Changing a minibinder against a DUF4391 family protein

The target is a DUF4391 family protein from Micrococcales, possibly just one domain of it: MALHRRPLPSRSWRRLCRAGVGRPHRVDGARPVTFDPVQTLGLPERALVGERLTKKLLLDMAAETASDRKLITNAIASATVEAVLTPATTGIAEHREPGRRVQDVAVISLVLAGQVSAKDQARALDLVHRSMPRPVIVLLKAPDDGVAISAALTRLSQTDDSRSVVEASIAGDLASLPEGSLNIGQLVRTDLWAYYQDLAKAIATDGIGSPDLDAEHAIAERRRLDSLEADLATITRQAQKEKSLPKRIDLNTRAKTLRAEIEDVRGLLYAHHQQQHR

The starting design is a 92-residue minibinder: SKKQLLMLLRFPPSYSPEELAIIGKKIVADYVGDDNIKLVAREPSDDDDDDDDDDVEERRVYEITHGDHIYIINVYRKGDSWFLLVIMRRKN

The predicted pose of the binder on its target:
Amino acid sequence: MALHRRPLPSRSWRRLCRAGVGRPHRVDGARPVTFDPVQTLGLPERALVGERLTKKLLLDMAAETASDRKLITNAIASATVEAVLTPATTGIAEHREPGRRVQDVAVISLVLAGQVSAKDQARALDLVHRSMPRPVIVLLKAPDDGVAISAALTRLSQTDDSRSVVEASIAGDLASLPEGSLNIGQLVRTDLWAYYQDLAKAIATDGIGSPDLDAEHAIAERRRLDSLEADLATITRQAQKEKSLPKRIDLNTRAKTLRAEIEDVRGLLYAHHQQQHR
Amino acid sequence: SKKQLLMLLRFPPSYSPEELAIIGKKIVADYVGDDNIKLVAREPSDDDDDDDDDDVEERRVYEITHGDHIYIINVYRKGDSWFLLVIMRRKN
Repeated sequence: MALHRRPLPSRSWRRLCRAGVGRPHRVDGARPVTFDPVQTLGLPERALVGERLTKKLLLDMAAETASDRKLITNAIASATVEAVLTPATTGIAEHREPGRRVQDVAVISLVLAGQVSAKDQARALDLVHRSMPRPVIVLLKAPDDGVAISAALTRLSQTDDSRSVVEASIAGDLASLPEGSLNIGQLVRTDLWAYYQDLAKAIATDGIGSPDLDAEHAIAERRRLDSLEADLATITRQAQKEKSLPKRIDLNTRAKTLRAEIEDVRGLLYAHHQQQHR
Repeated sequence: SKKQLLMLLRFPPSYSPEELAIIGKKIVADYVGDDNIKLVAREPSDDDDDDDDDDVEERRVYEITHGDHIYIINVYRKGDSWFLLVIMRRKN
């Protein structure tokens, strides 16, 4: 097997914007005439809402500080509740266990208001995930038609029962995921929490799903992979500029160690390869 | 106080606003785990209304008080759809 790995982005959702997300890259033909990011989730019609989340309500839910308010006001042009997943709308049972009840999952789209830094985009996603006492799937629409999809493993805040604590989060390029890999019919449907975790794992594993990983572990390994790839890129640039032979040898040795670690992590994340049908 | 989105659902025009108010009550009852709640109608206010360009044709507002929270049930018509919006906020 070739070592290759298609060029994976070194940063989670920021890579999507820089990769020209709105252009097809795996399709032999033209993209469908209309691309609706919500359709990639394969939701039943009953779950679809399509109603605007007013900026006033978004600010009420998500902004705790003047800095939060400024960020949301400047970075988000509009928000929409695209869908709400309940037992009644999906046939997927609620999740009930001590310390966690998931009665629904919301799908929210956010349209960015022009040039927004990767840091501010990440912070806006974090504010939205924290702002609700339930799991949220966020579709983040960039001005260049790129779409990121984000999920977060949360727990209810002990100090504010209308908010969540983000324990782990992930974002991915929606257009680069294999067709059908995020379809609700292709994911775990035991209950809404299991569904949400399987979706988060699908994002973290580039749509492969990796059955030997749970969602929290998959997210952690993906974050470790992204960090290792960023470190390798930095060390490789330093080695290319380094004029001292002993120092260049040291940098190249460290790069070799990073490449070995990257291969180990990729082995965990992408354990399902060509045998698995999607 | 800060508002929180509890639920937003879309229904076909064949539903009545009375049916949707009852569905809203059931959503709150299930969320709080207590069927002993009372749906109280009130006049819509500026805080219930979106002052943007949306074309809302009919709107009814109900409240449920439970514990430290108030649940606001907004039933409104836009085009060929009813919307059931349930907002949660703390009591003052």

Every structure and every effect on binding described here is a computed prediction, not a measurement.

The first variant, with glutamate in place of the binder's Asp53, is thought to be about as able to bind the target as the starting design. Neither side chain makes a steady target contact from this loop position, and the change keeps the negative charge. The starting design remains the parent, the best design so far, on which the next change is made.

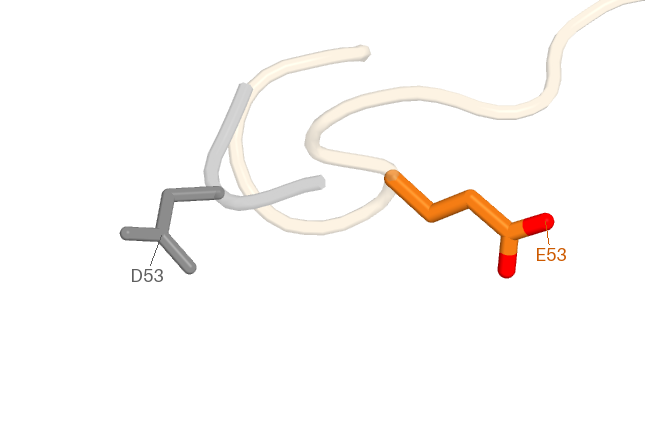
Glutamate in place of binder Asp53, with the old side chain gray and the new one orange; target residues, blue in these close-ups, are too distant to appear here. Here and below, any dashes link polar atoms that lie close in one sampled model; only those that persist from model to model count as bonds in the text.

Tryptophan in place of the binder's Asp52 leaves predicted binding about where it was. The aspartate forms a salt bridge with the target's Arg52, while the tryptophan finds no steady partner. Either that bridge is worth little, or new packing between binder Lys3 and target Asp60 makes up for it. The parent is unchanged.

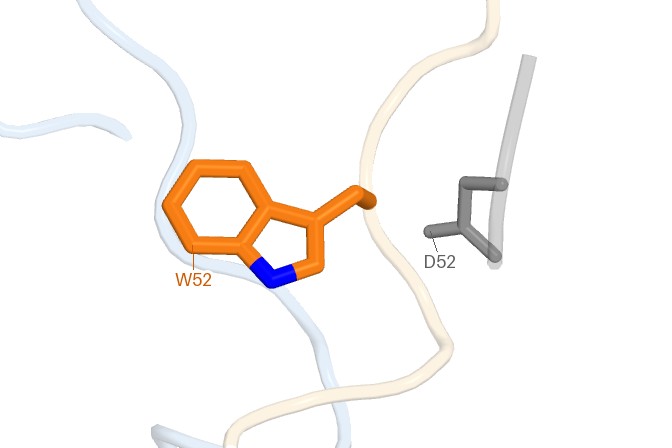
Tryptophan in place of binder Asp52, with no target residue near enough to draw.

With lysine in place of the binder's Asp49, the modelled interaction is strengthened, and this variant becomes the parent. Neither residue contacts the target steadily, so local contacts do not explain the gain. Elsewhere, the backbone of binder Lys3 gains a hydrogen bond to target Asp60, binder Asp30 no longer sits near the like-charged target Glu94, and binder Gln4 stops packing against target Pro133. A positive charge in this very acidic loop may act indirectly, by easing repulsion within it.

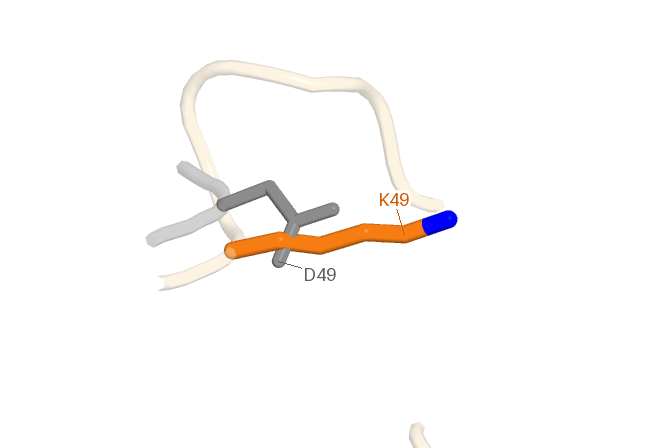
Lysine in place of binder Asp49, with no target residue in range.

The variant with histidine in place of the binder's Leu9 is predicted to be less able to bind, and is set aside. Leucine, on the first strand, rests against the target's Val84. Histidine gives up that contact for a hydrogen bond to the backbone of target Arg46, apparently a poor exchange for a snug nonpolar fit.

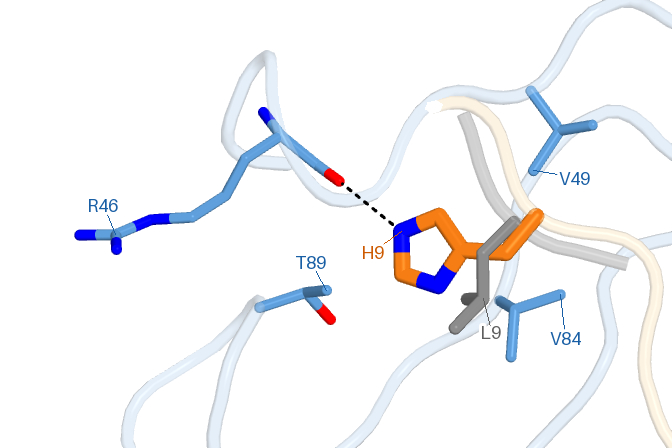
Histidine in place of binder Leu9, with target Arg46, Val49, Val84 and Thr89.

Isoleucine in place of the binder's Val75 leaves computed binding much as it was, and the parent stays. Both are branched, nonpolar residues suited to a strand, and neither has a steady target contact from this position on the third strand.

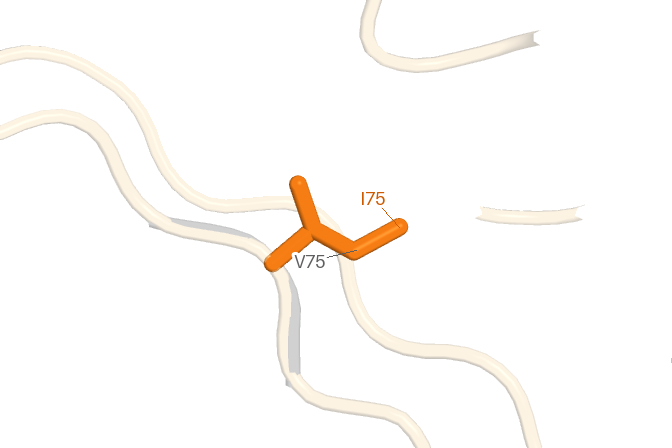
Isoleucine in place of binder Val75, with no target residue close enough to show.

With lysine in place of the binder's Leu8, the predicted interaction is greatly weakened. This first-strand leucine lies against the target's Val49, Glu51 and Val81. Lysine still touches Glu51 and hydrogen-bonds to the backbone of target Arg52, but it loses both valines, and the binder shifts on the target. The site seems to need a nonpolar side chain, even with an acidic residue nearby. Leucine is kept.

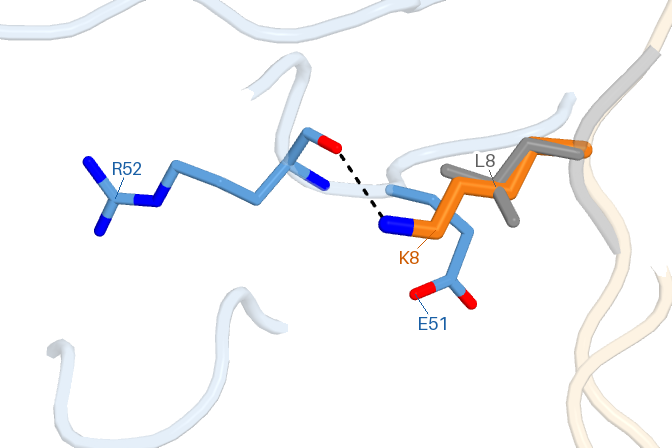
Lysine in place of binder Leu8, with target Glu51 and Arg52.

The variant with arginine in place of the binder's Lys3 is expected to bind about as well as the parent, which stays. This loop lysine sits near the like-charged target Lys56 and hydrogen-bonds through its backbone to target Asp60. Arginine trades that bond for a salt bridge to Asp60 and packs against target Leu57, but is still close to Lys56. The added contacts bring no evident gain.

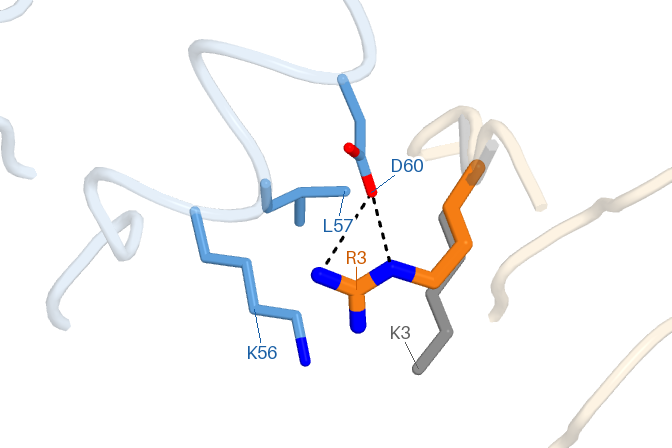
Arginine in place of binder Lys3, with target Lys56, Leu57 and Asp60.

Serine in place of the binder's Asp30, in the first helix, leaves modelled binding roughly level and is not carried forward. Aspartate forms a salt bridge with target Arg101 and a hydrogen bond with target Gln103, and serine keeps only the latter. The bridge therefore looks dispensable, perhaps because water competes well for these charges.

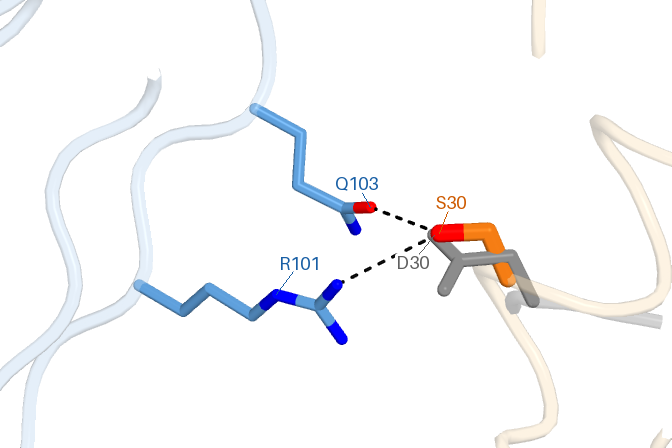
Serine in place of binder Asp30, with target Arg101 and Gln103.

With glutamate in place of the binder's Leu9, the computed interaction is weakened, so leucine stays. Glutamate loses the packing against target Val84 and only grazes target Val49 and Thr86. Histidine and glutamate differ in shape and charge, yet both lose Val84 and both fare worse, which suggests that this nonpolar contact is what matters.

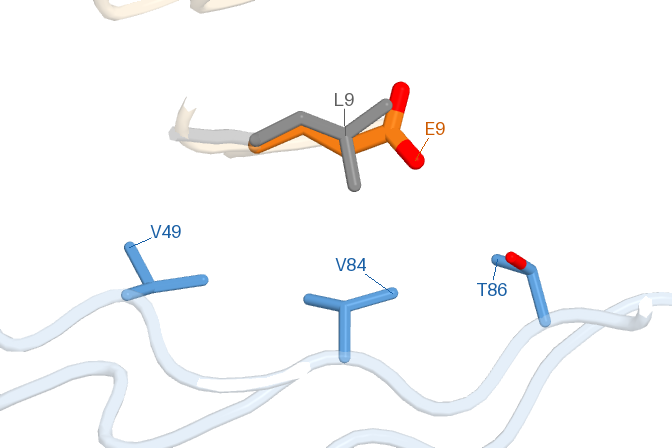
Glutamate in place of binder Leu9, with target Val49, Val84 and Thr86.

The variant with glutamine in place of the binder's Ser1 is thought to be less able to bind, and is dropped. Both residues merely brush target Asp60, so their own contacts offer no explanation. The neighbours do rearrange: binder Lys2 and Lys3 lose contacts with Asp60 while finding others, and binder Gln4 leaves target Met61. The larger side chain may disturb how this end of the chain settles.

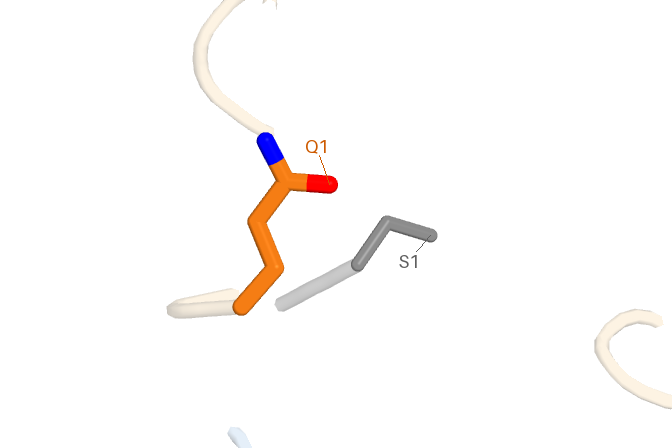
Glutamine in place of binder Ser1, with no target residue near enough to draw.

Tryptophan in place of the binder's Lys3 leaves predicted binding about the same, and lysine stays. The backbone hydrogen bond to target Asp60 survives, as it needs no particular side chain. The unfavorable closeness to target Lys56 disappears, but so does a salt bridge from binder Asp47 to that lysine, and the indole ring gains no packing.

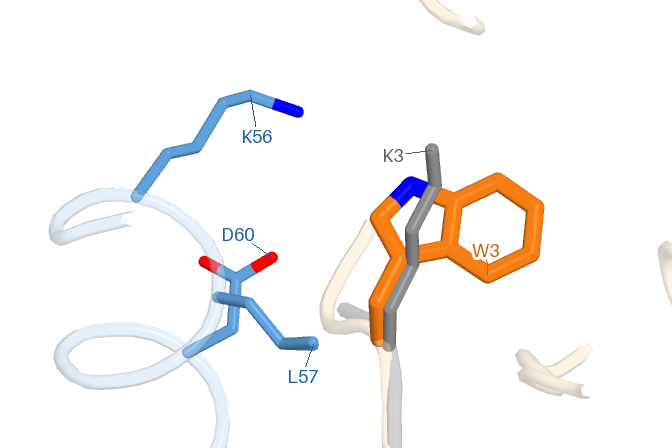
Tryptophan in place of binder Lys3, with target Lys56, Leu57 and Asp60.

With tryptophan in place of the binder's Lys78, the modelled interaction is sharply weakened, and the change is discarded. From the third strand, lysine both lies along target Glu51 and pairs with its charge. Tryptophan makes only glancing contact with Glu51 and target Arg18, and the binder moves to a different pose. The lost charge, the added bulk or both could be responsible.

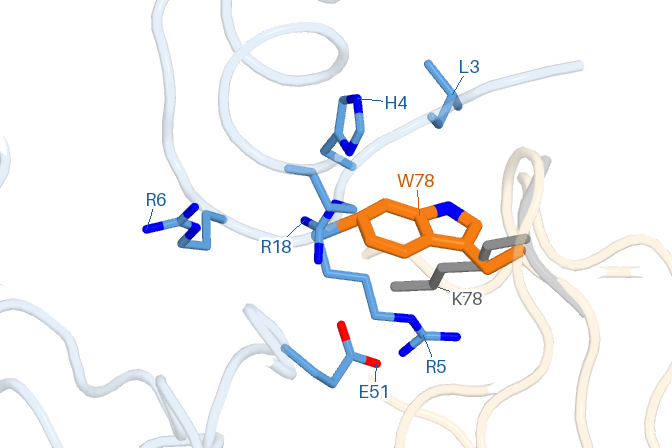
Tryptophan in place of binder Lys78, with nearby target residues including Arg18 and Glu51.

The variant with glutamate in place of the binder's Met7 is predicted to be less able to bind, so methionine is kept. From the first strand, methionine packs against target Val84 and Asp104. Glutamate loses both contacts and puts a negative charge beside Asp104, probably adding repulsion to the cost of lost packing.

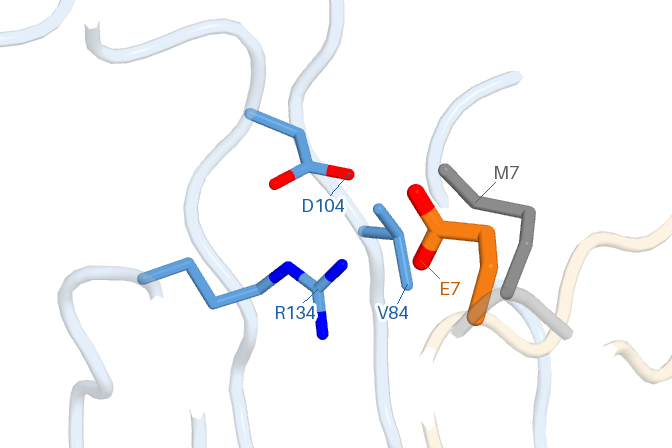
Glutamate in place of binder Met7, with target Val84, Asp104 and Arg134.

Valine in place of the binder's Asp51 shifts predicted binding favorably, and this variant, which also carries Lys49, becomes the parent. The aspartate has no steady contact, and valine only skims target Glu51, Arg52, Leu53 and Thr54. Next door, however, binder Asp50 goes from packing against Thr54 to backbone hydrogen bonding with it. Binder Leu5 also gains packing against target Met132, while the bridge from binder Asp47 to target Lys56 is lost. Valine favors an extended backbone and may help the loop lie along the target.

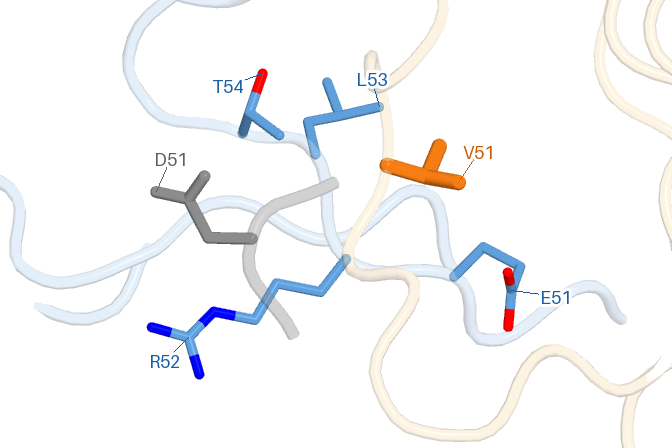
Valine in place of binder Asp51, with target Glu51, Arg52, Leu53 and Thr54.

With aspartate in place of the binder's Lys3, the computed interaction is preserved, and the parent stays. Aspartate keeps the backbone hydrogen bond to target Asp60 and forms a salt bridge with target Lys56, but brings its own charge close to Asp60. Between these opposite charges, a side chain of either sign plausibly gains about as much as it loses.

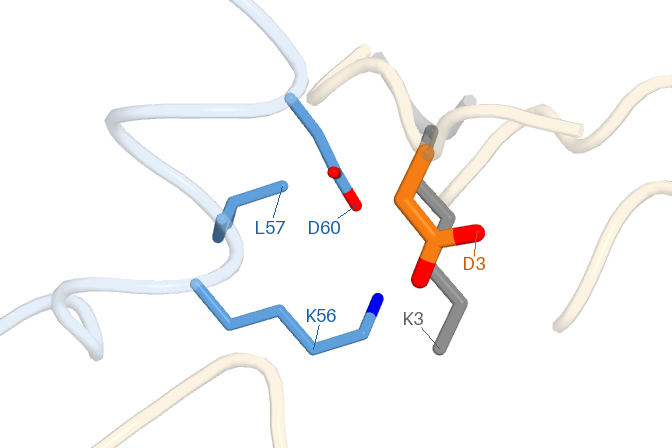
Aspartate in place of binder Lys3, with target Lys56, Leu57 and Asp60.

The variant with arginine in place of the binder's Lys78 is expected to be about as able to bind as the parent, and is not adopted. Arginine retains both the packing and the salt bridge with target Glu51. Set beside the tryptophan result, this suggests that a long, flexible, positive side chain suits the position.

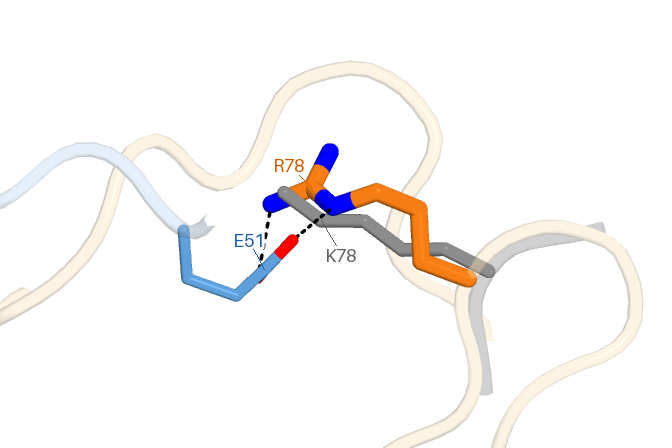
Arginine in place of binder Lys78, with target Glu51.

The best design overall has lysine in place of Asp49 and valine in place of Asp51. It is predicted to bind far better than the starting design, with a confidently modelled interface: SKKQLLMLLRFPPSYSPEELAIIGKKIVADYVGDDNIKLVAREPSDDDKDVDDDDVEERRVYEITHGDHIYIINVYRKGDSWFLLVIMRRKN

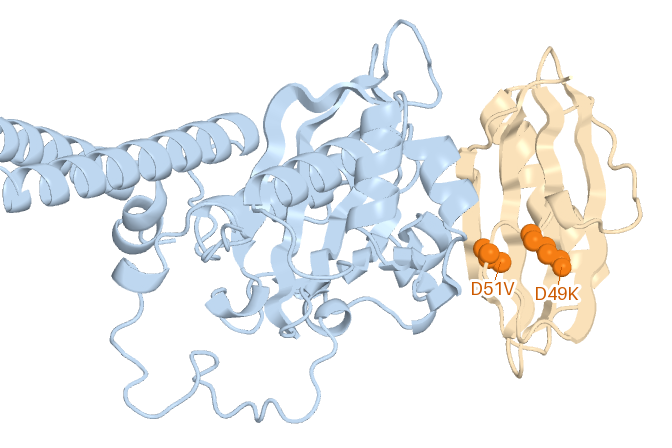
The final complex, with the target pale blue, the binder pale orange and the side chains that differ from the start shown as orange spheres.

For this target, the predictions favor a binder whose first strand hydrogen-bonds through its backbone to target Arg134 and presents nonpolar side chains: Met7 and Leu9 against target Val84, and Leu8 against target Val49 and Val81. They also favor lysine or arginine at binder position 78, facing target Glu51. Binder Gln4, Arg10, Tyr76, Phe83 and Ile87 contact the target too, but their side chains are untested.

In the binder's acidic loop, the predictions favor lysine at 49 and valine at 51 over aspartate, with the nearby backbone bonded to target Arg52 and Thr54. Binder position 3 accepts varied side chains, and the salt bridges from binder Asp30 and Asp52 each appear optional. What the predictions disfavor is the charged or polar replacements tried at binder positions 7 to 9, especially lysine at 8, along with tryptophan at 78 and glutamine at 1.